# An antibody Fv against a DUF2158 protein from Asticcacaulis

The surface this antibody covers is built largely from β-strands, with acidic, basic and aromatic side chains lying close together. It belongs to a DUF2158 domain-containing protein from Asticcacaulis, and the sequence shown may be just one domain. All structures and effects on binding described here come from prediction, with no laboratory measurement behind them.

Target: MGFMIGDTVQLKSGGPSMTVNNVDLDDYVYCDWFDEHGDRHSDKFKGDLLQGAAPAQTAAEEPVPVATPSL

Starting Fv: VH: EVKLEESGGGLVQPGGSMKLSCVASRFDFRRTVFNWVRQSPEKGLEWVAQIYGGSQPTATHYAESVKGRFTISRDDSKSSVYLQMNNLRAEDTGIYYCTGNEFMNWGQGTLVTVSA VL: DIVMTQAAPSVPVTPGESVSISCRSSKSVVDNAGNTWLYWFLQRPGQSPQLLIYRASNRHSGVPDRFSGSGSGTAFTLRISRVEAEDVGVYYCMQSQKLPFTFGAGTKLELK

Folding the sequences together gives this model.
């Protein structure tokens, strides 16, 4: 059971909470998040680098990825 | 098919409070990010607030015009998203839409009128 | 905030014609990975907005292929070929690259 679109994840090494917006056949997990300035960023990671994360952010602008998963 | 239904709108005086509800059906509600968007003749479509899926507490974001006055929340057990609106102003008047799934799904909207 | 500008408030069209609706953003809506966070919506009279195009060029499920989106960076176009009567309404662009998310003022498609 890998990650699914819509999951909130974080790198095992730390960093921002991210939203999964795609997973490809090579176990790359595509993530996006908003930085401290409100700008969206995207990157991909091997699933082994990721863990589930609770987005413990306040109402202020946070580096938490935004995705709208469809199951 | 997925469905969103807003409720809770009506007439309120300036400085008053109101809570909007959005009931979602046939969504994977826990994973779905929701947004409130409002529409008025003066300002058109205006994004208001966003709430993430995932473990509670979930991340939220607000338009600057509503920060400190509005609170978005969710109750996964009721498949519902809420918008608590306090210290309402005339410029908050409009139709409030609940939208989810990357803006793919919109409710029909609920009218909020802030008038003395 | 990123300002979304739809310079034409209305576009008259004869059924069967093709039309283009433009949208410009005050800053790039492209993220660090090259994703373009630009959306097009249609709001028909008396209805809520409905999604037509996401991420600049992707048609939402159920949207006819006569709708297409193009553009990059700060300049975007929605093209509607062979306009039908049901296409009348107001077309909005929106960006989700930067919080707060922002909409254009809309372009009304009118039958002439």
């Amino acid at each position: 059971m890998g990650f699914m679109i819509g999951d909130t994840v974080q790198l095992k090494s730390g960093g921002p909470s991210m939203t999964v917006n795609n997973v490809d056949l090579d176990d790359y997990v595509y993530c996006d998040w908003f930085d401290e300035h409100g700008d969206r960023h995207s990157d991909k990671f091997k699933g082994d680098l990721l863990q589930g994360a609770a987005p413990a952010q306040t109402a202020a602008e946070e580096p938490v990825p935004v995705a709208t998963p469809s199951l | 098919e997925v469905k969103l239904e807003e409720s809770g709108g009506g007439l309120v005086q300036p400085g008053g409070s109101m809570k909007l509800s959005c009931v979602a059906s046939r969504f994977d509600f826990r994973r779905t990010v929701f947004n409130w968007v409002r529409q008025s003749p003066e300002k058109g479509l205006e994004w208001v607030a966003q709430i993430y899926g995932g473990s509670q507490p979930t991340a939220t974001h607000y338009a600057e015009s509503v920060k400190g006055r509005f609170t978005i929340s969710r109750d996964d057990s009721k498949s519902s998203v809420y918008l608590q609106m306090n210290n309402l102003r005339a410029e908050d008047t409009g139709i409030y839409y609940c939208t989810g799934n990357e803006f793919m799904n919109w409710g029909q909207g609920t009218l909020v009128t802030v008038s003395a | 905030d990123i300002v979304m500008t739809q310079a034409a408030p209305s576009v008259p069209v004869t059924p069967g014609e093709s039309v283009s609706i433009s949208c410009r953003s005050s800053k790039s809506v492209v993220d660090n990975a090259g994703n373009t966070w630009l959306y097009w919506f249609l709001q028909r009279p008396g209805q809520s907005p409905q999604l037509l195009i996401y991420r600049a060029s992707n048609r939402h499920s159920g949207v006819p292929d006569r709708f297409s989106g193009s553009g990059s960076g700060t300049a975007f176009t929605l093209r509607i070929s062979r306009v039908e009567a049901e296409d009348v309404g107001v077309y909005y662009c929106m960006q989700s690259q930067k919080l707060p998310f922002t909409f254009g003022a809309g372009t009304k498609l009118e039958l002439k």

Heavy-chain residues carry the prefix H:, light-chain residues L:, and target residues none. Numbering runs sequentially along each chain, without an antibody scheme.

At the start, the light chain does most of the touching. CDR-L3 runs along H37 to R40 and rests against F34, while CDR-L1 reaches H41 and S42. From the heavy chain, H:R31 forms a salt bridge with D7. Each mutant is built from, and compared with, the best design so far, the incumbent.

## L:V29→L/L:Q97→R

What do a longer aliphatic residue in CDR-L1 and an arginine in CDR-L3 achieve? The mutant scores level with the incumbent. L:29 makes no lasting contact as either valine or leucine. L:R97 keeps the glutamine's hydrogen bonds to the R40 backbone and adds a salt bridge with D39, and in the adjusted pose H:E102 pairs with R40. D39 already has L:K98 as a partner, so a second positive charge may add little.

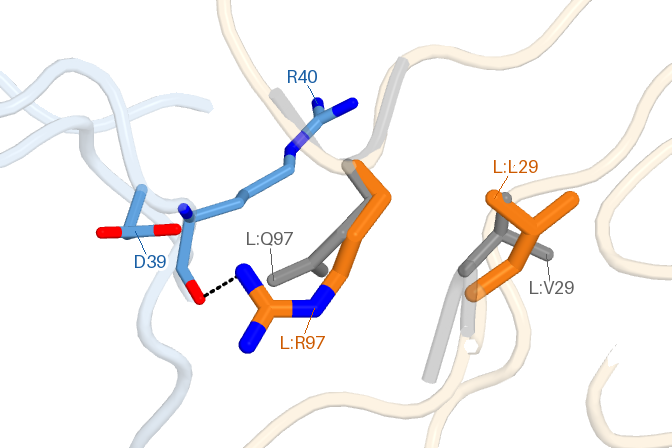
L:V29→L/L:Q97→R near D39 and R40, with old side chains gray, new ones orange and target residues blue. In every panel, a dashed line is a polar contact in that particular model; a bond that most other predictions lack is treated as absent in the text.

## L:L99→F

Does an aromatic ring in CDR-L3 do better than leucine? The two score alike. Phenylalanine lies against F34 and G38, as leucine does, and keeps the main-chain hydrogen bond to G38. The binder moves a little, bringing H:E102 to R40 and L:K98 against D39. In this setting, either hydrophobic side chain seems able to cover F34.

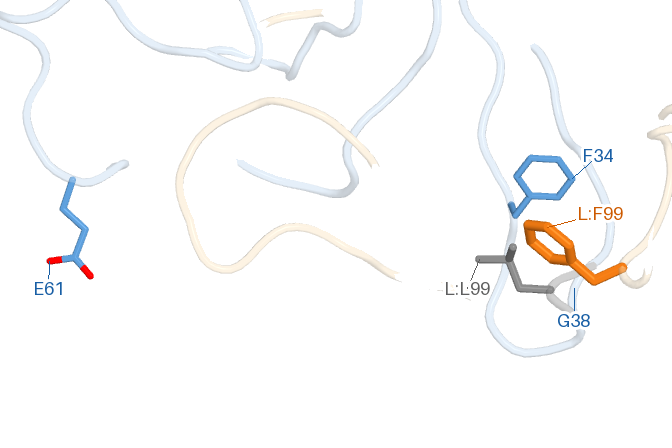
L:L99→F with F34, G38 and E61.

## H:V33→N/L:Q97→N

What about placing asparagine in both CDR-H1 and CDR-L3? The score hardly moves. H:N33 hydrogen-bonds to T8 and T19, where valine had no dependable contact, and L:R55 comes against N21. The shorter L:N97 keeps the main-chain pairing with R40 but loses glutamine's additional bond to that backbone. Gains and losses may cancel, though the pair cannot be separated here.

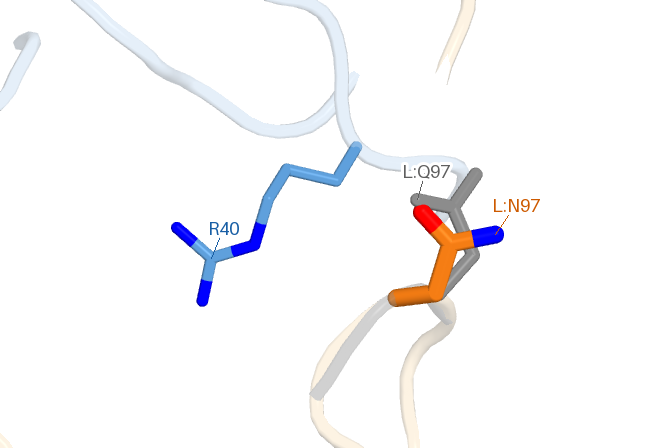
L:Q97→N beside R40, with the old binder laid onto the new pose.

## L:L99→K

Can lysine stand in for this leucine? It can, with about the same score. L:K99 no longer rests against G38, but it retains their main-chain hydrogen bond and still touches F34, presumably through its hydrocarbon stem. H:E102 again finds R40 as the pose adjusts.

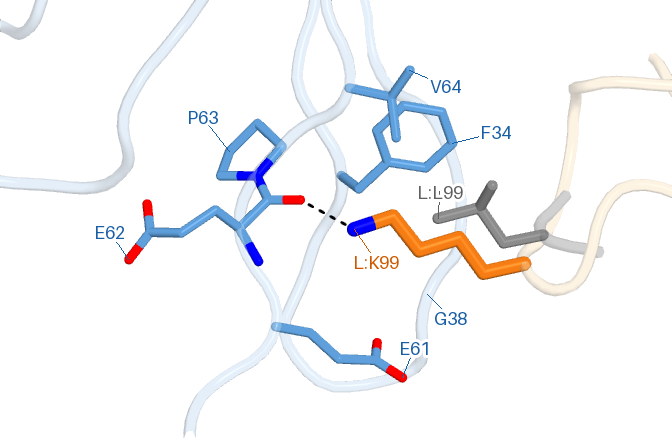
L:L99→K with F34, G38 and E61 to V64.

## H:Y52→G/H:E102→I

What follows from removing a CDR-H2 ring and making a CDR-H3 acid hydrophobic? The mutant ties with the incumbent. The tyrosine only grazed T19 and F34, and glycine gives up even that. H:I102 brushes L71, which the glutamate did not. The repositioned binder also reaches L71 with H:M104 and L:Y39, and A53 with H:S55. At this stage the tyrosine's light contacts appear replaceable.

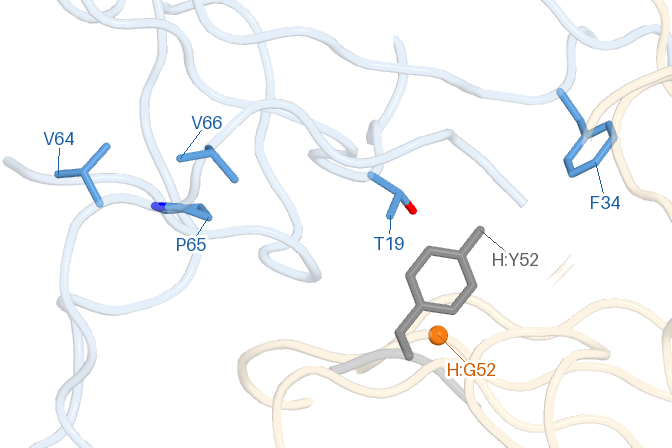
H:Y52→G with T19, F34 and V64 to V66.

## H:V33→N/L:Q97→R

Do the heavy-chain asparagine and light-chain arginine help when combined? Together they score no differently from the incumbent. H:N33 again bonds to T8 and T19, L:R97 again pairs with D39, and H:S55 bonds to the A53 backbone. However, H:D28 ends up near the like-charged D7. That repulsion, or the cost of taking polar groups out of water, may offset the new bonds.

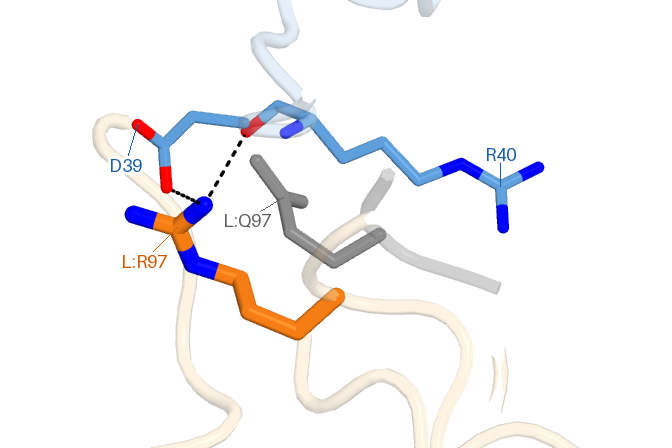
L:Q97→R with D39 and R40.

## H:P57→Y

How does tyrosine fare in place of a CDR-H2 proline? It scores above the incumbent and is carried forward. Proline had no regular contact, and tyrosine only skims P55 in a somewhat altered pose. So light a touch does not explain the gain. Releasing proline's constraint on the backbone may let the loop settle differently.

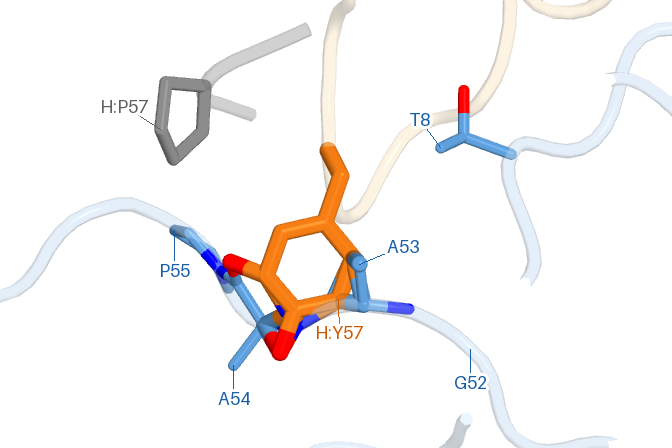
H:P57→Y with T8 and G52 to P55, the old binder laid onto the new pose.

## H:Y52→W

What does a larger ring do in CDR-H2? The mutant scores far below the incumbent. Tyrosine lightly touched T8, T19 and F34, whereas tryptophan yields no reliable placement of the binder, so its contacts cannot be read. The double ring may be too bulky for this spot.

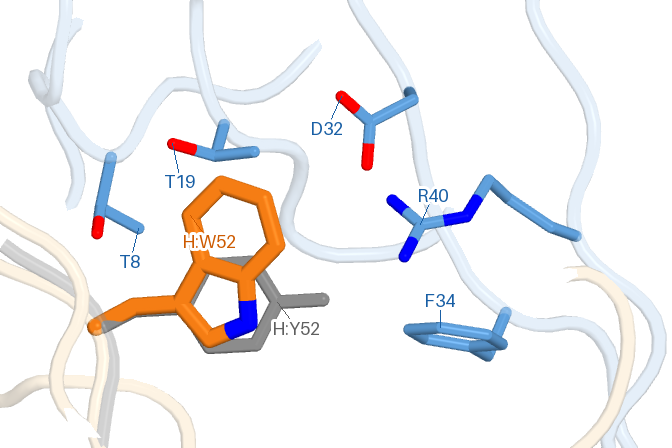
H:Y52→W laid onto the earlier design's pose, with T8, T19, D32, F34 and R40.

## H:A59→H/L:L99→T

How do histidine in CDR-H2 and threonine in CDR-L3 perform together? They score below the incumbent. H:59 has no consistent contact before or after. L:T99 keeps the F34 contact and the G38 hydrogen bond but no longer nestles against G38, and the H:G53 backbone loses its bond to T8. Lysine gave up the same G38 packing without penalty, so the lost T8 bond is a likelier cause. Either substitution could be responsible.

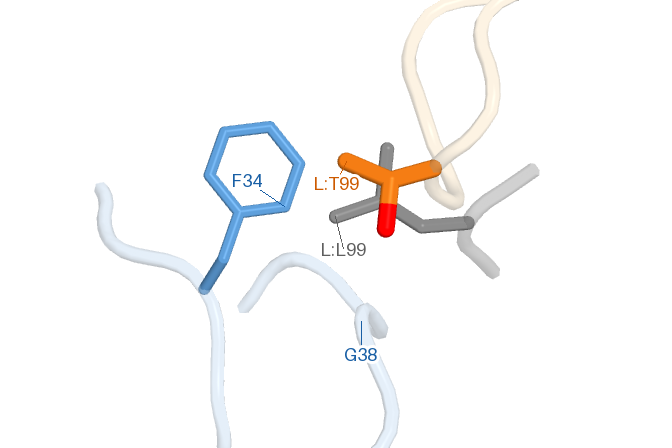
L:L99→T with F34 and G38.

## L:S96→G

What happens when a CDR-L3 serine loses its side chain? The score rises above the incumbent's, and the glycine is kept. Serine bonded to R40 through both backbone and hydroxyl, while glycine retains only the backbone bond, in a slightly different pose. Extra room or backbone freedom beside the long arginine may be worth more than the hydroxyl was.

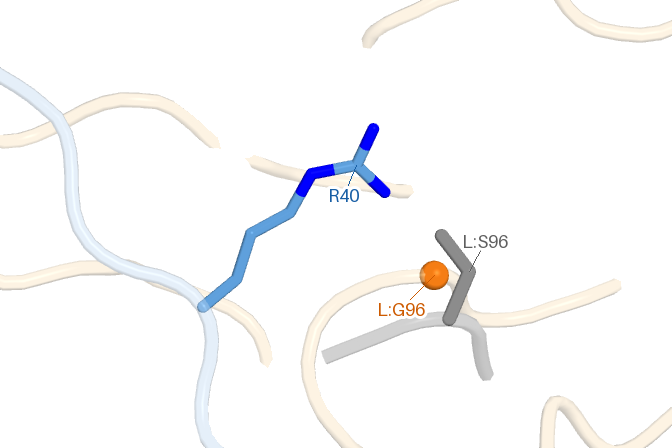
L:S96→G beside R40.

## H:G53→Y

Can a CDR-H2 glycine take an aromatic side chain? This mutant falls far below the incumbent. The glycine backbone hydrogen-bonded to T8. Tyrosine instead lies against G6 and T19, with the binder docked in a different way. The loop probably needs to approach the T8 strand more closely than a ring allows.

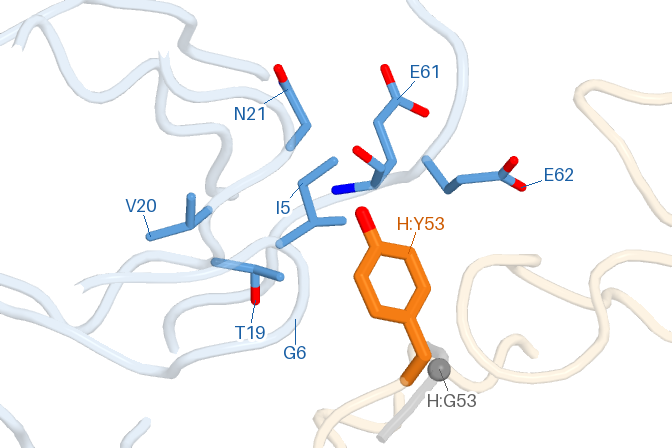
H:G53→Y with I5, G6 and T19 to N21, the old binder laid onto the new pose.

## L:N35→E

How does an acid compare with an amide in CDR-L1? Glutamate scores below the incumbent's asparagine. The hydrogen bond to S42 dwindles to a faint touch. Glutamate is longer and cannot donate a hydrogen bond when charged, so it probably matches the serine less well.

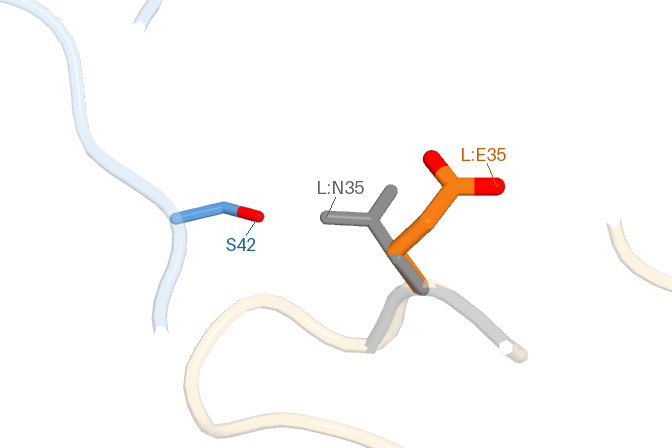
L:N35→E beside S42, with the old binder laid onto the new pose.

## H:Y57→F

Does the tyrosine introduced earlier need its hydroxyl? Apparently not, since the mutant scores on a par with the incumbent. The tyrosine has no persistent contact in this comparison, while phenylalanine settles against V9, Q10 and S17 and bonds to S17 through its backbone. These added contacts bring no predicted advantage, and tyrosine stays.

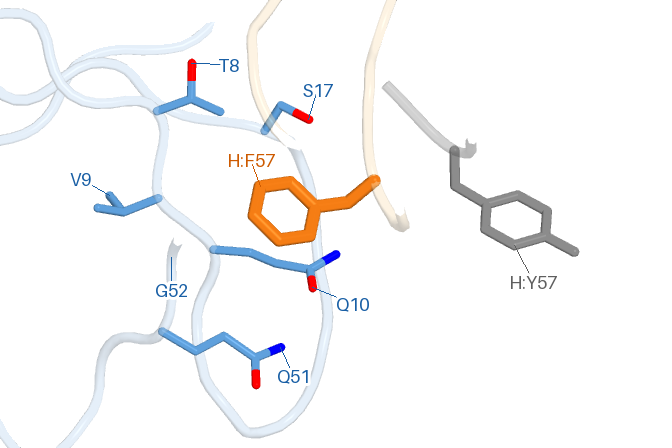
H:Y57→F with T8 to Q10, S17, Q51 and G52, the old binder laid onto the new pose.

## H:S55→M

What does a long, nonpolar side chain do in place of this CDR-H2 serine? The score is essentially unchanged. Neither residue holds a contact with the target here, although the binder moves somewhat. Methionine seems to find no surface to bury itself against.

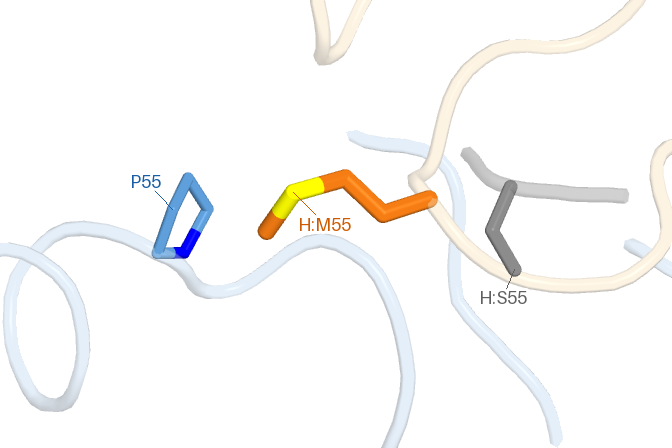
H:S55→M near P55, with the old binder laid onto the new pose.

## H:Y52→W/L:L99→F

What if both chains receive a larger aromatic residue? The pair scores far below the incumbent. H:Y52 by now lies against T8, S17 and M18, and tryptophan trades T8 for F34. L:F99 keeps the leucine's contacts. H:E102 gains a salt bridge with R40 but also approaches the acidic D32, and L:R55 leaves N21. Two larger rings may crowd F34, though this mutant cannot apportion the blame.

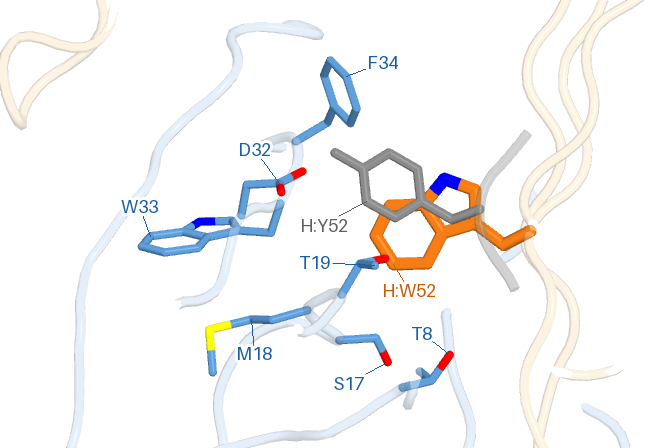
H:Y52→W with T8, S17 to T19 and D32 to F34.

## H:V33→I/L:A33→G

What comes of adding a carbon in CDR-H1 and removing one in CDR-L1? The mutant scores above the incumbent and takes its place. Valine skimmed G6, T8 and T19, whereas isoleucine sits firmly against T19. L:G33 only brushes S42, where alanine made fuller contact.

As the binder resettles, H:R31 exchanges its backbone bonds to T8 for contact with M4 and G6, H:S55 bonds to the T8 backbone, and L:R55 leaves N21. A snugger fit against the T19 methyl group is plausible, but neither substitution is tested alone.

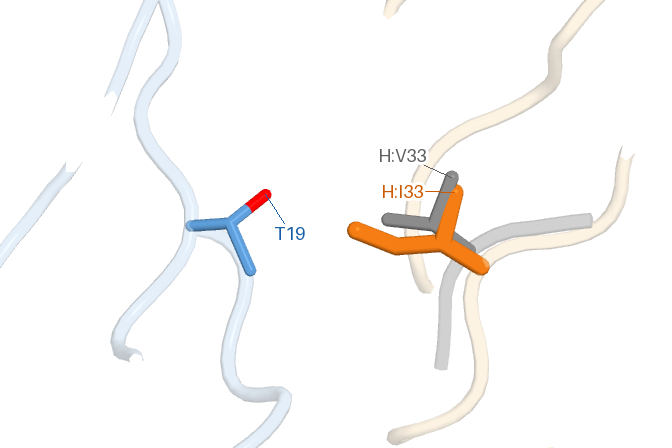
H:V33→I beside T19, with the old binder laid onto the new pose.

## H:Y52→W

How does tryptophan alone behave in this new setting? It scores below the incumbent. It keeps the tyrosine's contacts with T8, S17 and M18 and adds T19 and F34. Yet the binder is displaced, losing the H:S55 bond to T8 and the H:E102 salt bridge with R40. The ring appears to win its extra contacts at its neighbors' expense, consistent with its being too large.

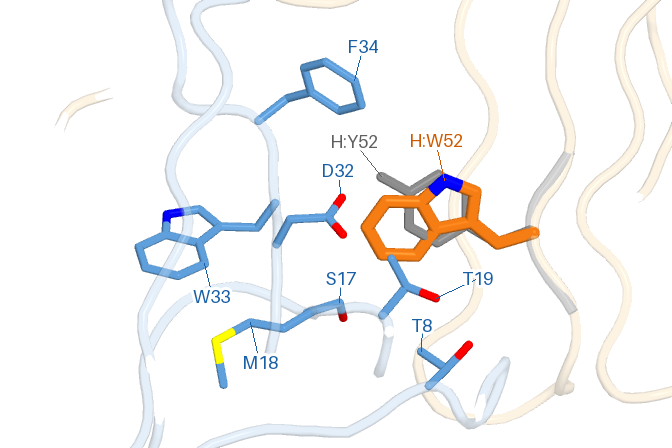
H:Y52→W with T8, S17 to T19 and D32 to F34, the old binder laid onto the new pose.

## L:L99→F

And phenylalanine alone in the present CDR-L3? It scores far below the incumbent. Its own contacts with F34 and G38 match leucine's, and L:K98 moves against D39, but H:Y52 loses T8, S17 and M18. The same substitution was neutral in the starting design, before that tyrosine had settled there. The larger ring probably tips the binder, which matters once the heavy chain has more to lose.

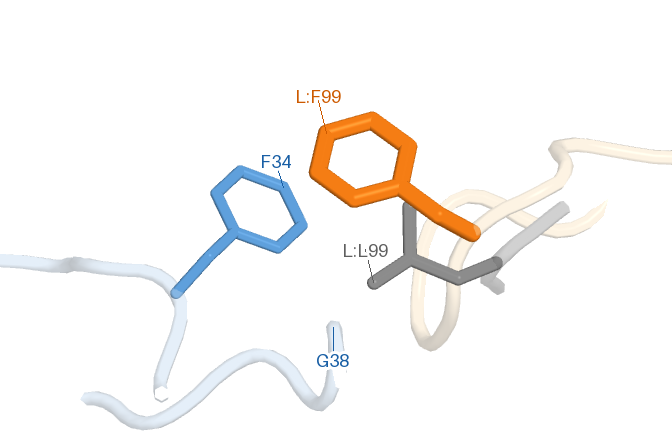
L:L99→F with F34 and G38.

## What the target asks of a binder

The best design carries H:V33→I/H:P57→Y/L:A33→G/L:S96→G. It scores far above the start, with a moderately confident predicted interface.

Final Fv: VH: EVKLEESGGGLVQPGGSMKLSCVASRFDFRRTIFNWVRQSPEKGLEWVAQIYGGSQYTATHYAESVKGRFTISRDDSKSSVYLQMNNLRAEDTGIYYCTGNEFMNWGQGTLVTVSA VL: DIVMTQAAPSVPVTPGESVSISCRSSKSVVDNGGNTWLYWFLQRPGQSPQLLIYRASNRHSGVPDRFSGSGSGTAFTLRISRVEAEDVGVYYCMQGQKLPFTFGAGTKLELK

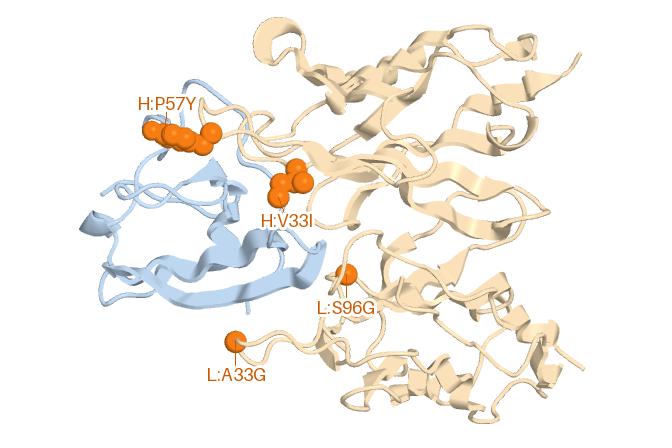
The final complex, with the target pale blue, the binder pale orange and side chains that differ from the start as orange spheres.

Along H37 to S42, the predictions favor backbone pairing supported by well-matched side chains. L:Q97 and L:L99 bond to the main chain of R40 and G38, and glycine is preferred to serine at L:96. L:K98 meets D39 and H:E102 meets R40, each with the opposite charge. S42 takes hydrogen bonds from L:D31 and L:N35, while F34 is covered by L:L99, L:F101 and H:H61.

Around T8 and S17 to T19, they favor a close fit: glycine at H:53, tyrosine at H:52 and, on evidence shared with L:G33, isoleucine at H:33. H:R31 supplies a positive charge for D7. Either tyrosine or phenylalanine serves at H:57, where the final tyrosine reaches Q10, Q51 and G52. Contacts with the target's tail, T68 to L71, also appear, but their value is not isolated.

The predictions disfavor tryptophan at H:52, tyrosine at H:53, glutamate at L:35 and, once the heavy chain is seated, phenylalanine at L:99. Extra polar bonds from H:33 or L:97 bring no computed gain. This surface is modelled to suit side chains small enough to let both chains sit against it at once.